Side-chain swaps in a minibinder against the KefB RCK domain

The target is the RCK N-terminal domain of the glutathione-regulated potassium-efflux system protein KefB from Salmonella schwarzengrund.

Target sequence: KPQVIVVGFGRFGQVIARLLMANKMRITVLERDIGAVNLMRKYGYKVYYGDATQVELLRSAGAEAAESIVITCNEPEDTMKLVALCQQHFPHLHILARARGRVEAHELLQAGVTQFSRET

Starting minibinder sequence: DEKEIKKINKKLFKEIEKEFGKDKWVLLSPEGKEKDPKIYEDPVEGVKEFIKYLVEKQGRNFEKLFN

Here is the predicted structure of the unmutated complex.
Amino acid sequence: KPQVIVVGFGRFGQVIARLLMANKMRITVLERDIGAVNLMRKYGYKVYYGDATQVELLRSAGAEAAESIVITCNEPEDTMKLVALCQQHFPHLHILARARGRVEAHELLQAGVTQFSRET
Amino acid sequence: DEKEIKKINKKLFKEIEKEFGKDKWVLLSPEGKEKDPKIYEDPVEGVKEFIKYLVEKQGRNFEKLFN
Repeated sequence: KPQVIVVGFGRFGQVIARLLMANKMRITVLERDIGAVNLMRKYGYKVYYGDATQVELLRSAGAEAAESIVITCNEPEDTMKLVALCQQHFPHLHILARARGRVEAHELLQAGVTQFSRET
Repeated sequence: DEKEIKKINKKLFKEIEKEFGKDKWVLLSPEGKEKDPKIYEDPVEGVKEFIKYLVEKQGRNFEKLFN
């Protein structure tokens, strides 16, 4: 089964996690809110508590062996940092990142070091 | 059971569209070799493409699970 790391377990992260599990993916969640972590563990989710922008937490969560990562951070700065970390330390990961608008999406595209981003 | 999975997928995609329809997604492939990075204006389509990649990479039929 492909392993997918999900960063953030707010409403959006919860729906994505349920969808991935329904489609037979193994999910590991990274969450900074200890209350959410406790609730997730009660429902049987595999969850690591902490700051996902810490490379060693990603490594502990299995980023080396994971197929993909889904990033649902609320703060664009955290999303940008996490994309950069994954590109640098876990370049094998397929990344799906949430953006709240076209400007943020464009910035994420460029931060993903894509050579085919249109500069126009 | 593919039939049950398809039903669950429809329900969850409807929820994504209803609650998060204004969000965008950025899909970044590893190293950018085969797949161009892409912005998805429709979050349902972005999530579908992400899952399609995972499902098909394992040799499973994405169309039977979502269509």

All structures and binding effects described here are predicted by computation, and none has been measured in a laboratory.

The first variant changes proline 37 to glutamate in a binder loop and ranks about level with the starting design. The proline rests against the target's Leu109, whereas the glutamate only grazes Leu109 and Val113. This small nonpolar contact appears dispensable, and the starting sequence remains the working design.

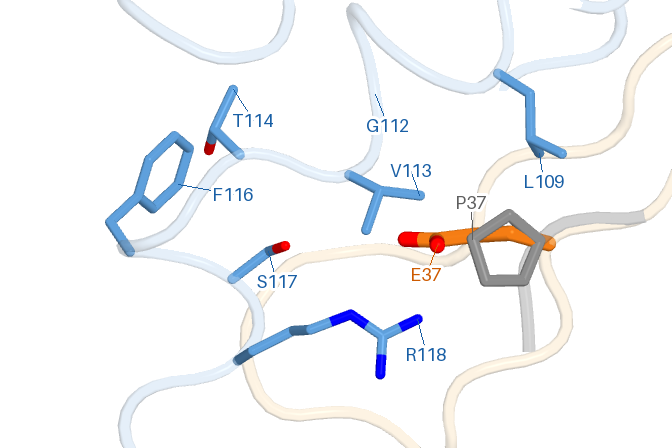
Proline 37 to glutamate near the target's Leu109 and Val113, with the old side chain in gray, the new one in orange and target residues in blue. These views use one predicted model apiece and draw its polar contacts as dashes; the text counts only contacts that most of the models share.

Swapping lysine 38 to tyrosine, in the binder's second strand, leaves predicted binding essentially unchanged. Either side chain only brushes the target's Leu109, so the aromatic ring finds little to lie against. The swap is not kept.

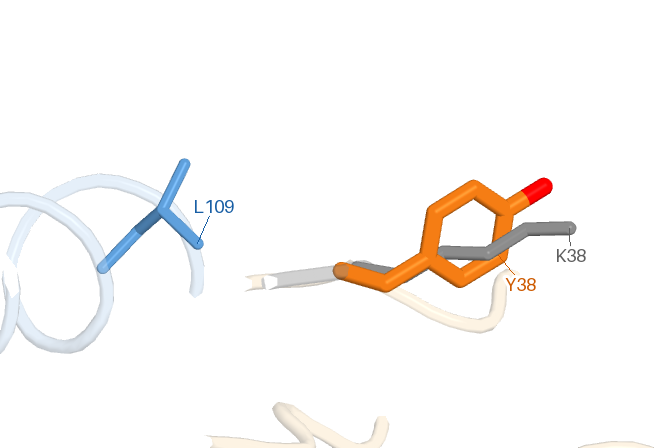
Lysine 38 to tyrosine, shown with the target's Leu109.

A loop swap, aspartate 36 to lysine, outperforms the working design in silico. The aspartate makes marginal contact with the target's Phe116, and the lysine has no stable partner, although the binder's Leu28 now reaches the target's Val83. The contacts at position 36 do not explain the gain, which may reflect the charge reversal or a shift in the loop. Lys36 is carried forward.

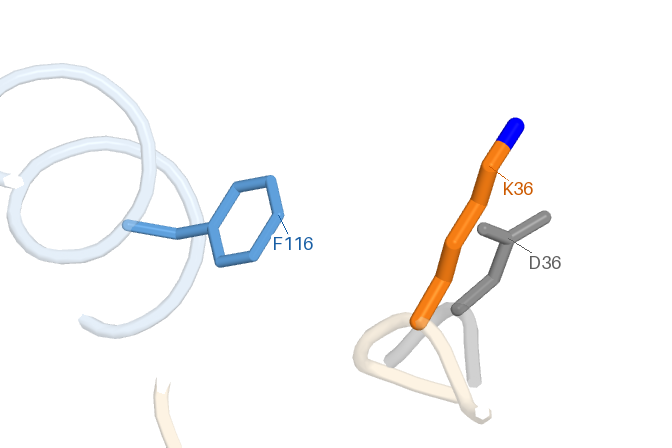
Aspartate 36 to lysine, shown with the target's Phe116.

Changing tryptophan 25 to isoleucine in the first strand, together with isoleucine 51 to methionine in the second helix, is predicted to boost binding greatly. The tryptophan lies against the target's Phe12, Leu96, Ala97 and Arg98, and the smaller isoleucine keeps only Phe12 and Leu96. Met51 retains the target's Leu19 and Asn23 and adds Leu20. Elsewhere, the binder's Phe20 gains contact with the target's Arg98, while its Lys57 loses a salt bridge to the target's Glu67.

A compact, beta-branched residue may seat the strand better, and flexible methionine may fit the nonpolar face of the target helix more closely. Neither swap is tested alone, so the gain belongs to the pair, and both enter the working design.

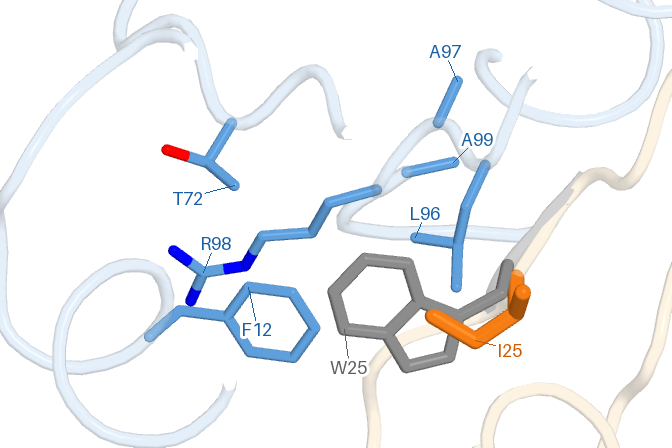
Tryptophan 25 to isoleucine among the target's Phe12, Leu96, Ala97 and Arg98.

The swap of lysine 24 to methionine, in the first strand, has no clear effect on expected affinity and is set aside. Both residues form a backbone hydrogen bond with the target's Ala99 and touch Gly101 and Ala105, and methionine adds Arg102. The backbone pairing probably matters more here than the side chain's charge.

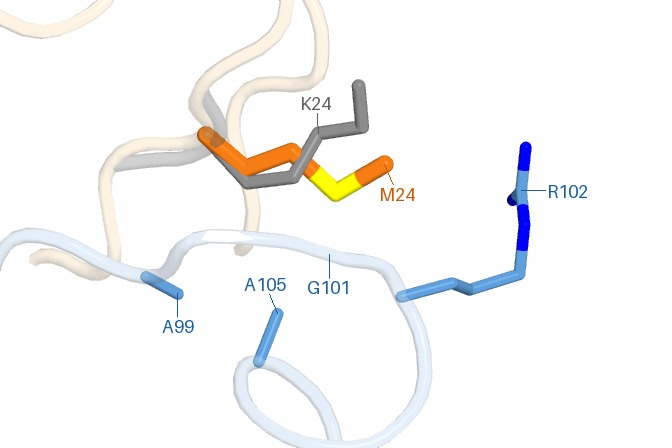
Lysine 24 to methionine beside the target's Ala99, Gly101, Arg102 and Ala105.

In the first helix, changing asparagine 9 to glutamine is expected to reduce affinity. Each amide hydrogen-bonds to the target's Asn23 and sits against Leu19, so the local contacts offer no clear cause. The longer side chain may nudge the binder, since contacts shift elsewhere, including the loss of one between its Phe66 and the target's Asn23. Asn9 stays.

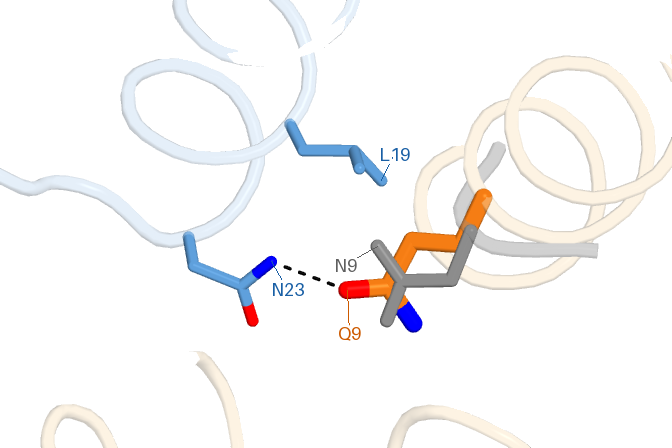
Asparagine 9 to glutamine, with the target's Leu19 and Asn23.

A variant combining leucine 28 to threonine in the first strand with tyrosine 53 to phenylalanine in the second helix ranks alongside the working design. Thr28 preserves the backbone hydrogen bond to the target's Ile95 but gives up Val83 and Gly112. Phe53, lacking the hydroxyl, loses the hydrogen bond to the target's Glu67 while staying against His94. These losses seem tolerable together, but neither swap is adopted.

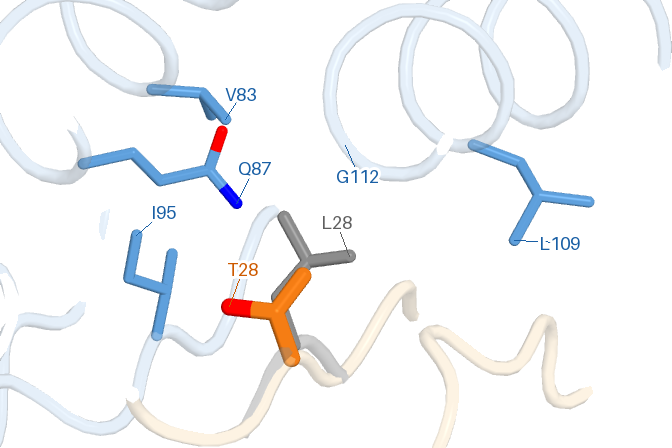
Leucine 28 to threonine near the target's Val83, Ile95 and Gly112.

Pairing phenylalanine 13 to valine in the first helix with glutamine 58 to methionine in the second makes little difference in silico. Valine falls short of the target's Leu19, which the binder's Phe66 now contacts, perhaps in compensation. Met58 trades a hydrogen bond to the backbone of the target's Lys24 for packing against that residue. The working design is unchanged.

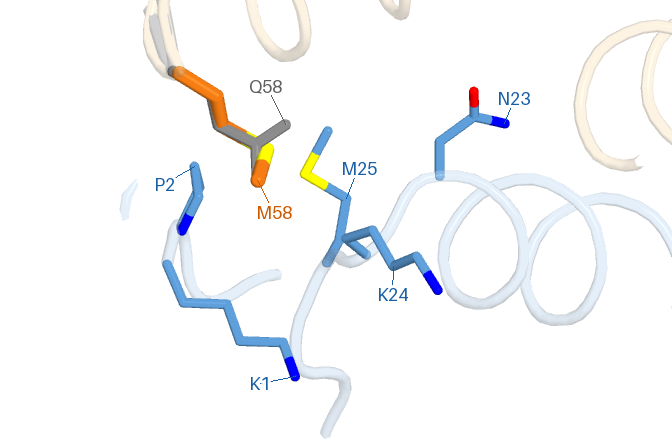
Glutamine 58 to methionine beside the target's Pro2, Lys24 and Met25.

With isoleucine 5 to threonine in the first helix and valine 26 to methionine in the first strand, predicted binding holds steady. Position 5 only skims the target in either form. Met26 keeps the backbone bond to the target's Ala97 and the contact with Leu108, and reaches Val83 while leaving Ala105. This looks like an even exchange of nonpolar contacts, and the pair is dropped.

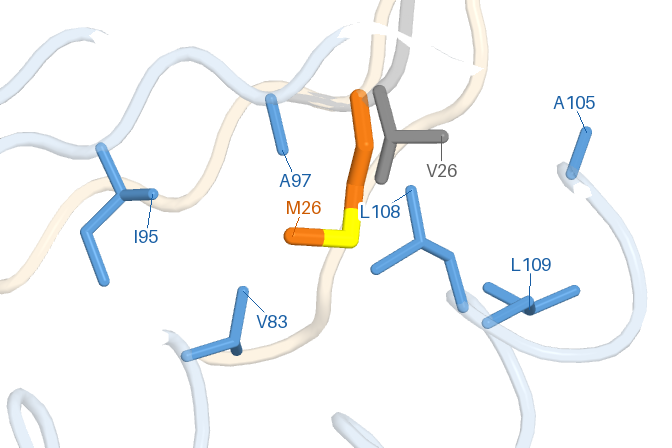
Valine 26 to methionine among the target's Val83, Ala97, Ala105 and Leu108.

Changing leucine 27 to tyrosine in the first strand neither raises nor lowers the ranking appreciably. Leucine rests on the target's Leu96, whereas tyrosine lies against His94 and hydrogen-bonds to it. The new polar bond may simply offset the lost hydrophobic contact, and Leu27 is retained.

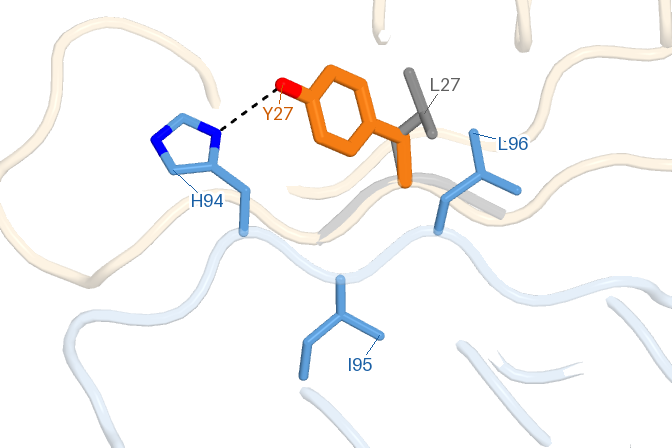
Leucine 27 to tyrosine along the target's His94, Ile95 and Leu96.

The next variant takes phenylalanine 20 to valine in the first helix and proline 37 to tyrosine in the loop, with no evident change in expected affinity. Val20 keeps the target's Phe12 and Arg98 but loses Arg11. Tyr37 spreads from the target's Leu109 to Gly112 and Val113 and hydrogen-bonds to the Gly112 backbone. The effects may cancel or may both be small, and neither swap is kept.

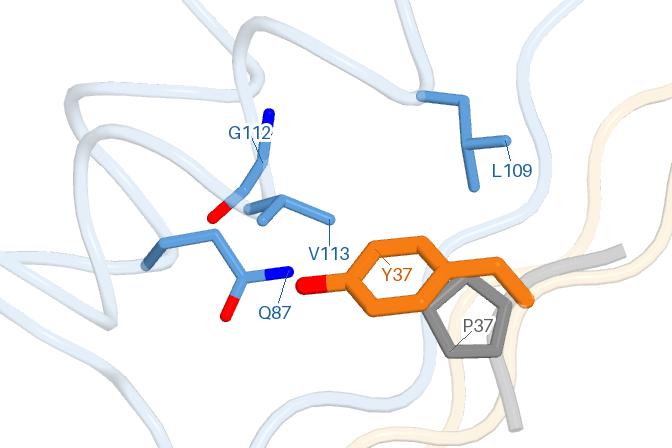
Proline 37 to tyrosine, with the target's Leu109, Gly112 and Val113.

Swapping phenylalanine 13 to glutamine, glutamate 19 to arginine and isoleucine 25 to valine roughly matches the working design in silico. In the first helix, Gln13 loses the target's Leu19, and Arg19 replaces a salt bridge to the target's Arg11 with a positive charge near both Arg11 and Arg18. On the strand, Val25 holds the target's Leu96 but not Phe12. The contacts do not explain why these apparent losses cost so little. The variant is not carried forward.

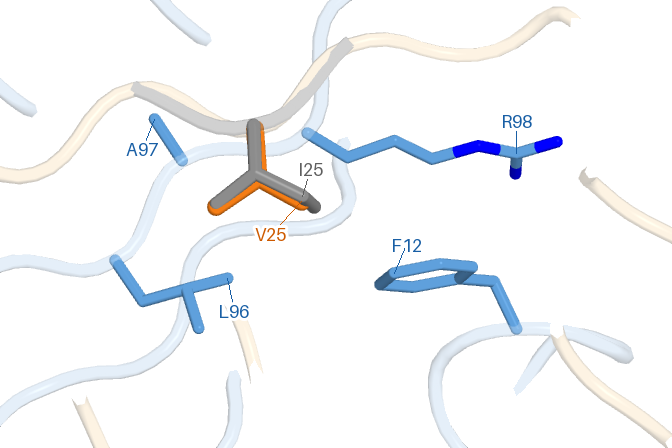
Isoleucine 25 to valine near the target's Phe12 and Leu96.

Together, phenylalanine 13 to tyrosine, serine 29 to phenylalanine and isoleucine 39 to tyrosine are predicted to diminish binding. Tyr13 still meets the target's Leu19. The loop residue Ser29 scarcely reaches the target, but Phe29 takes up Val83, Ile95 and Gly112, including a backbone bond to Ile95. In the working design, those contacts belong to the binder's Leu28. On the second strand, Tyr39 keeps the target's Ala105 but loses His106 and Leu109.

The binder's Ile25 also gains a backbone bond to the target's Ala99, and its Asp23 loses a salt bridge to the target's Arg98. This pattern suggests that the strand pairing has slipped by one residue, although no single swap can be blamed. All three are discarded.

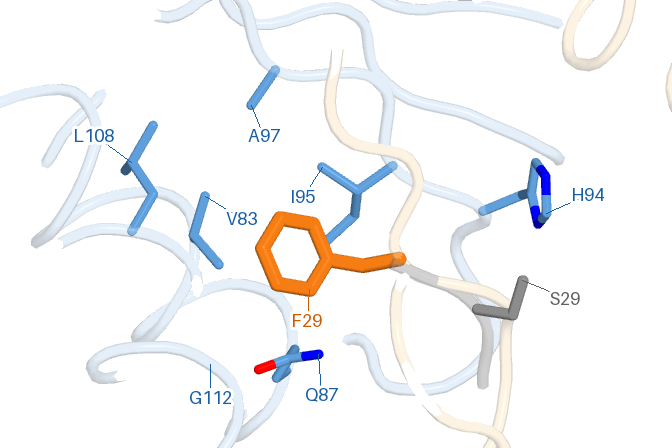
Serine 29 to phenylalanine near the target's Val83, His94, Ile95 and Gly112.

Changing aspartate 23 to tryptophan, in the loop before the first strand, leaves expected affinity about where it was. The salt bridge to the target's Arg98 gives way to packing along Arg98, Ala99 and Arg100. The broad ring plausibly makes up for the lost charge pair, and Asp23 remains in place.

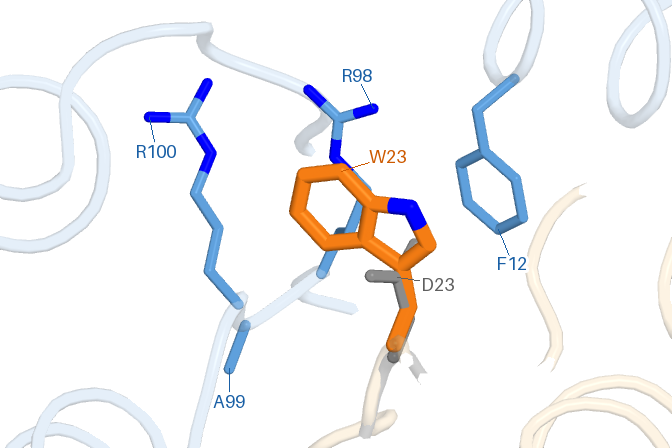
Aspartate 23 to tryptophan beside the target's Arg98, Ala99 and Arg100.

A variant carrying phenylalanine 13 to leucine, leucine 28 to isoleucine and glutamate 34 to lysine ranks better than the working design. Leu13 largely withdraws from the target's Leu19. Ile28 maintains the backbone bond to the target's Ile95 and the contact with Gly112 but loses Val83. In the loop, Lys34 just brushes the target's Phe116, where the glutamate had no lasting partner.

The new contacts arise nearby, as the binder's Glu31 leaves the target's Phe116, forms a backbone hydrogen bond with Pro91 and meets Glu119. A repositioned loop may therefore underlie the gain, but the swaps cannot be credited separately. All three join the working design.

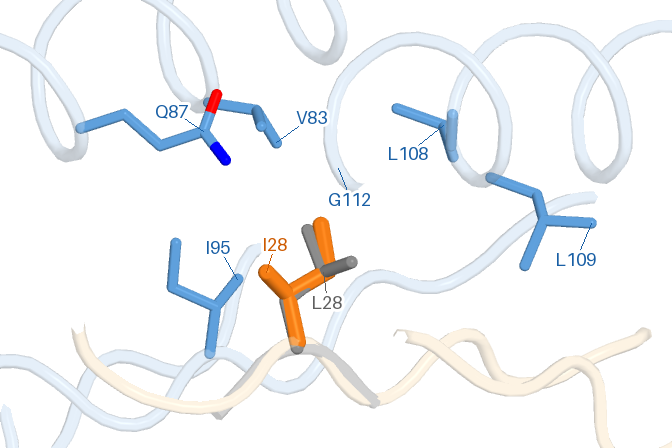
Leucine 28 to isoleucine among the target's Val83, Ile95 and Gly112.

Swapping glutamate 31 to glutamine, proline 37 to threonine and glutamine 58 to lysine gives no clear shift in predicted binding. Gln31 keeps the backbone bond to the target's Pro91 and removes a like-charge approach to Glu119, but the binder's Gly32 loses its hydrogen bond to that glutamate. Thr37 gives up the target's Val113, and Lys58 gives up its Pro2. Any relief of repulsion may be offset by these losses, and the swaps are left out.

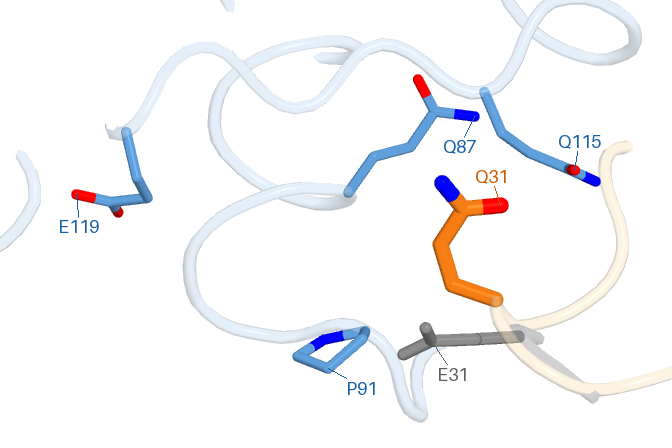
Glutamate 31 to glutamine, with the target's Gln87, Pro91 and Glu119.

In the first helix, glutamate 19 to arginine combined with phenylalanine 20 to tryptophan performs on a par with the working design in silico. Arg19 again replaces the salt bridge to the target's Arg11 with a like-charge pairing. Trp20 stays on the target's Arg11 and Phe12 and exchanges Arg98 for Val15. The salt bridge thus appears inessential, and neither swap is adopted.

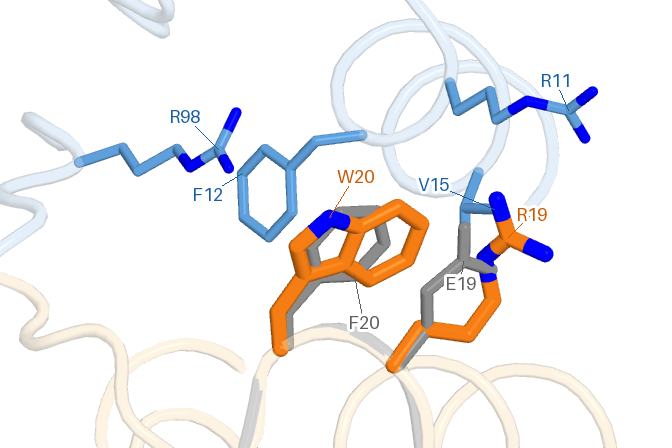
Phenylalanine 20 to tryptophan and glutamate 19 to arginine near the target's Arg11, Phe12, Val15 and Arg98.

The best design overall carries Leu13, Ile25, Ile28, Lys34, Lys36 and Met51. It ranks far better than the starting design, and its interface is predicted with confidence.

Final sequence: DEKEIKKINKKLLKEIEKEFGKDKIVLISPEGKKKKPKIYEDPVEGVKEFMKYLVEKQGRNFEKLFN

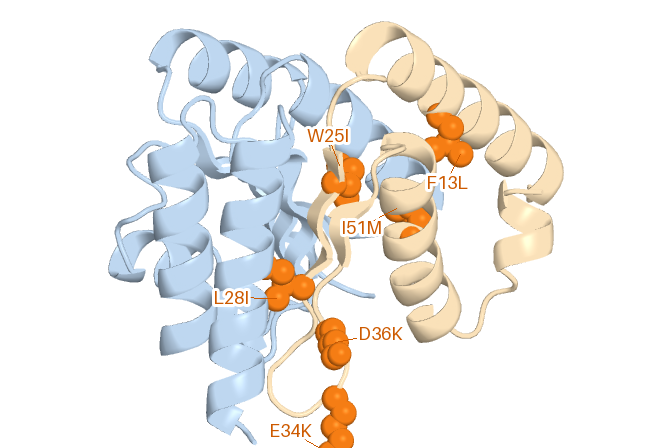
The whole final complex, with the target in pale blue, the binder in pale orange and side chains that differ from the start as orange spheres.

Against this target, the predictions favor a binder strand whose positions 24, 26 and 28 pair through the backbone with the target's Ala99, Ala97 and Ile95. Moderately sized aliphatic side chains suit this strand, with position 25 facing the target's Leu96, position 26 its Leu108 and position 28 its Ile95. The binder's helices add nonpolar cover, through Leu12, Ile16 and Phe20 over the target's Phe12, Val15 and Leu19, and through Phe50 and Leu54 over its Val4, Val70 and Leu96. The largest predicted gain comes from isoleucine in place of tryptophan at position 25 together with a flexible methionine at 51.

The predictions also favor the short amide of Asn9 opposite the target's Asn23, and lysine over an acidic residue at loop position 36 and possibly 34. Binder positions 13, 19, 20, 23, 37 and 58 accept varied side chains, often tested only in combination, and extra contacts alone do not reliably help. The changes to avoid are lengthening Asn9 to glutamine and the combined aromatic swaps at 13, 29 and 39, which appear to push the central strand out of register.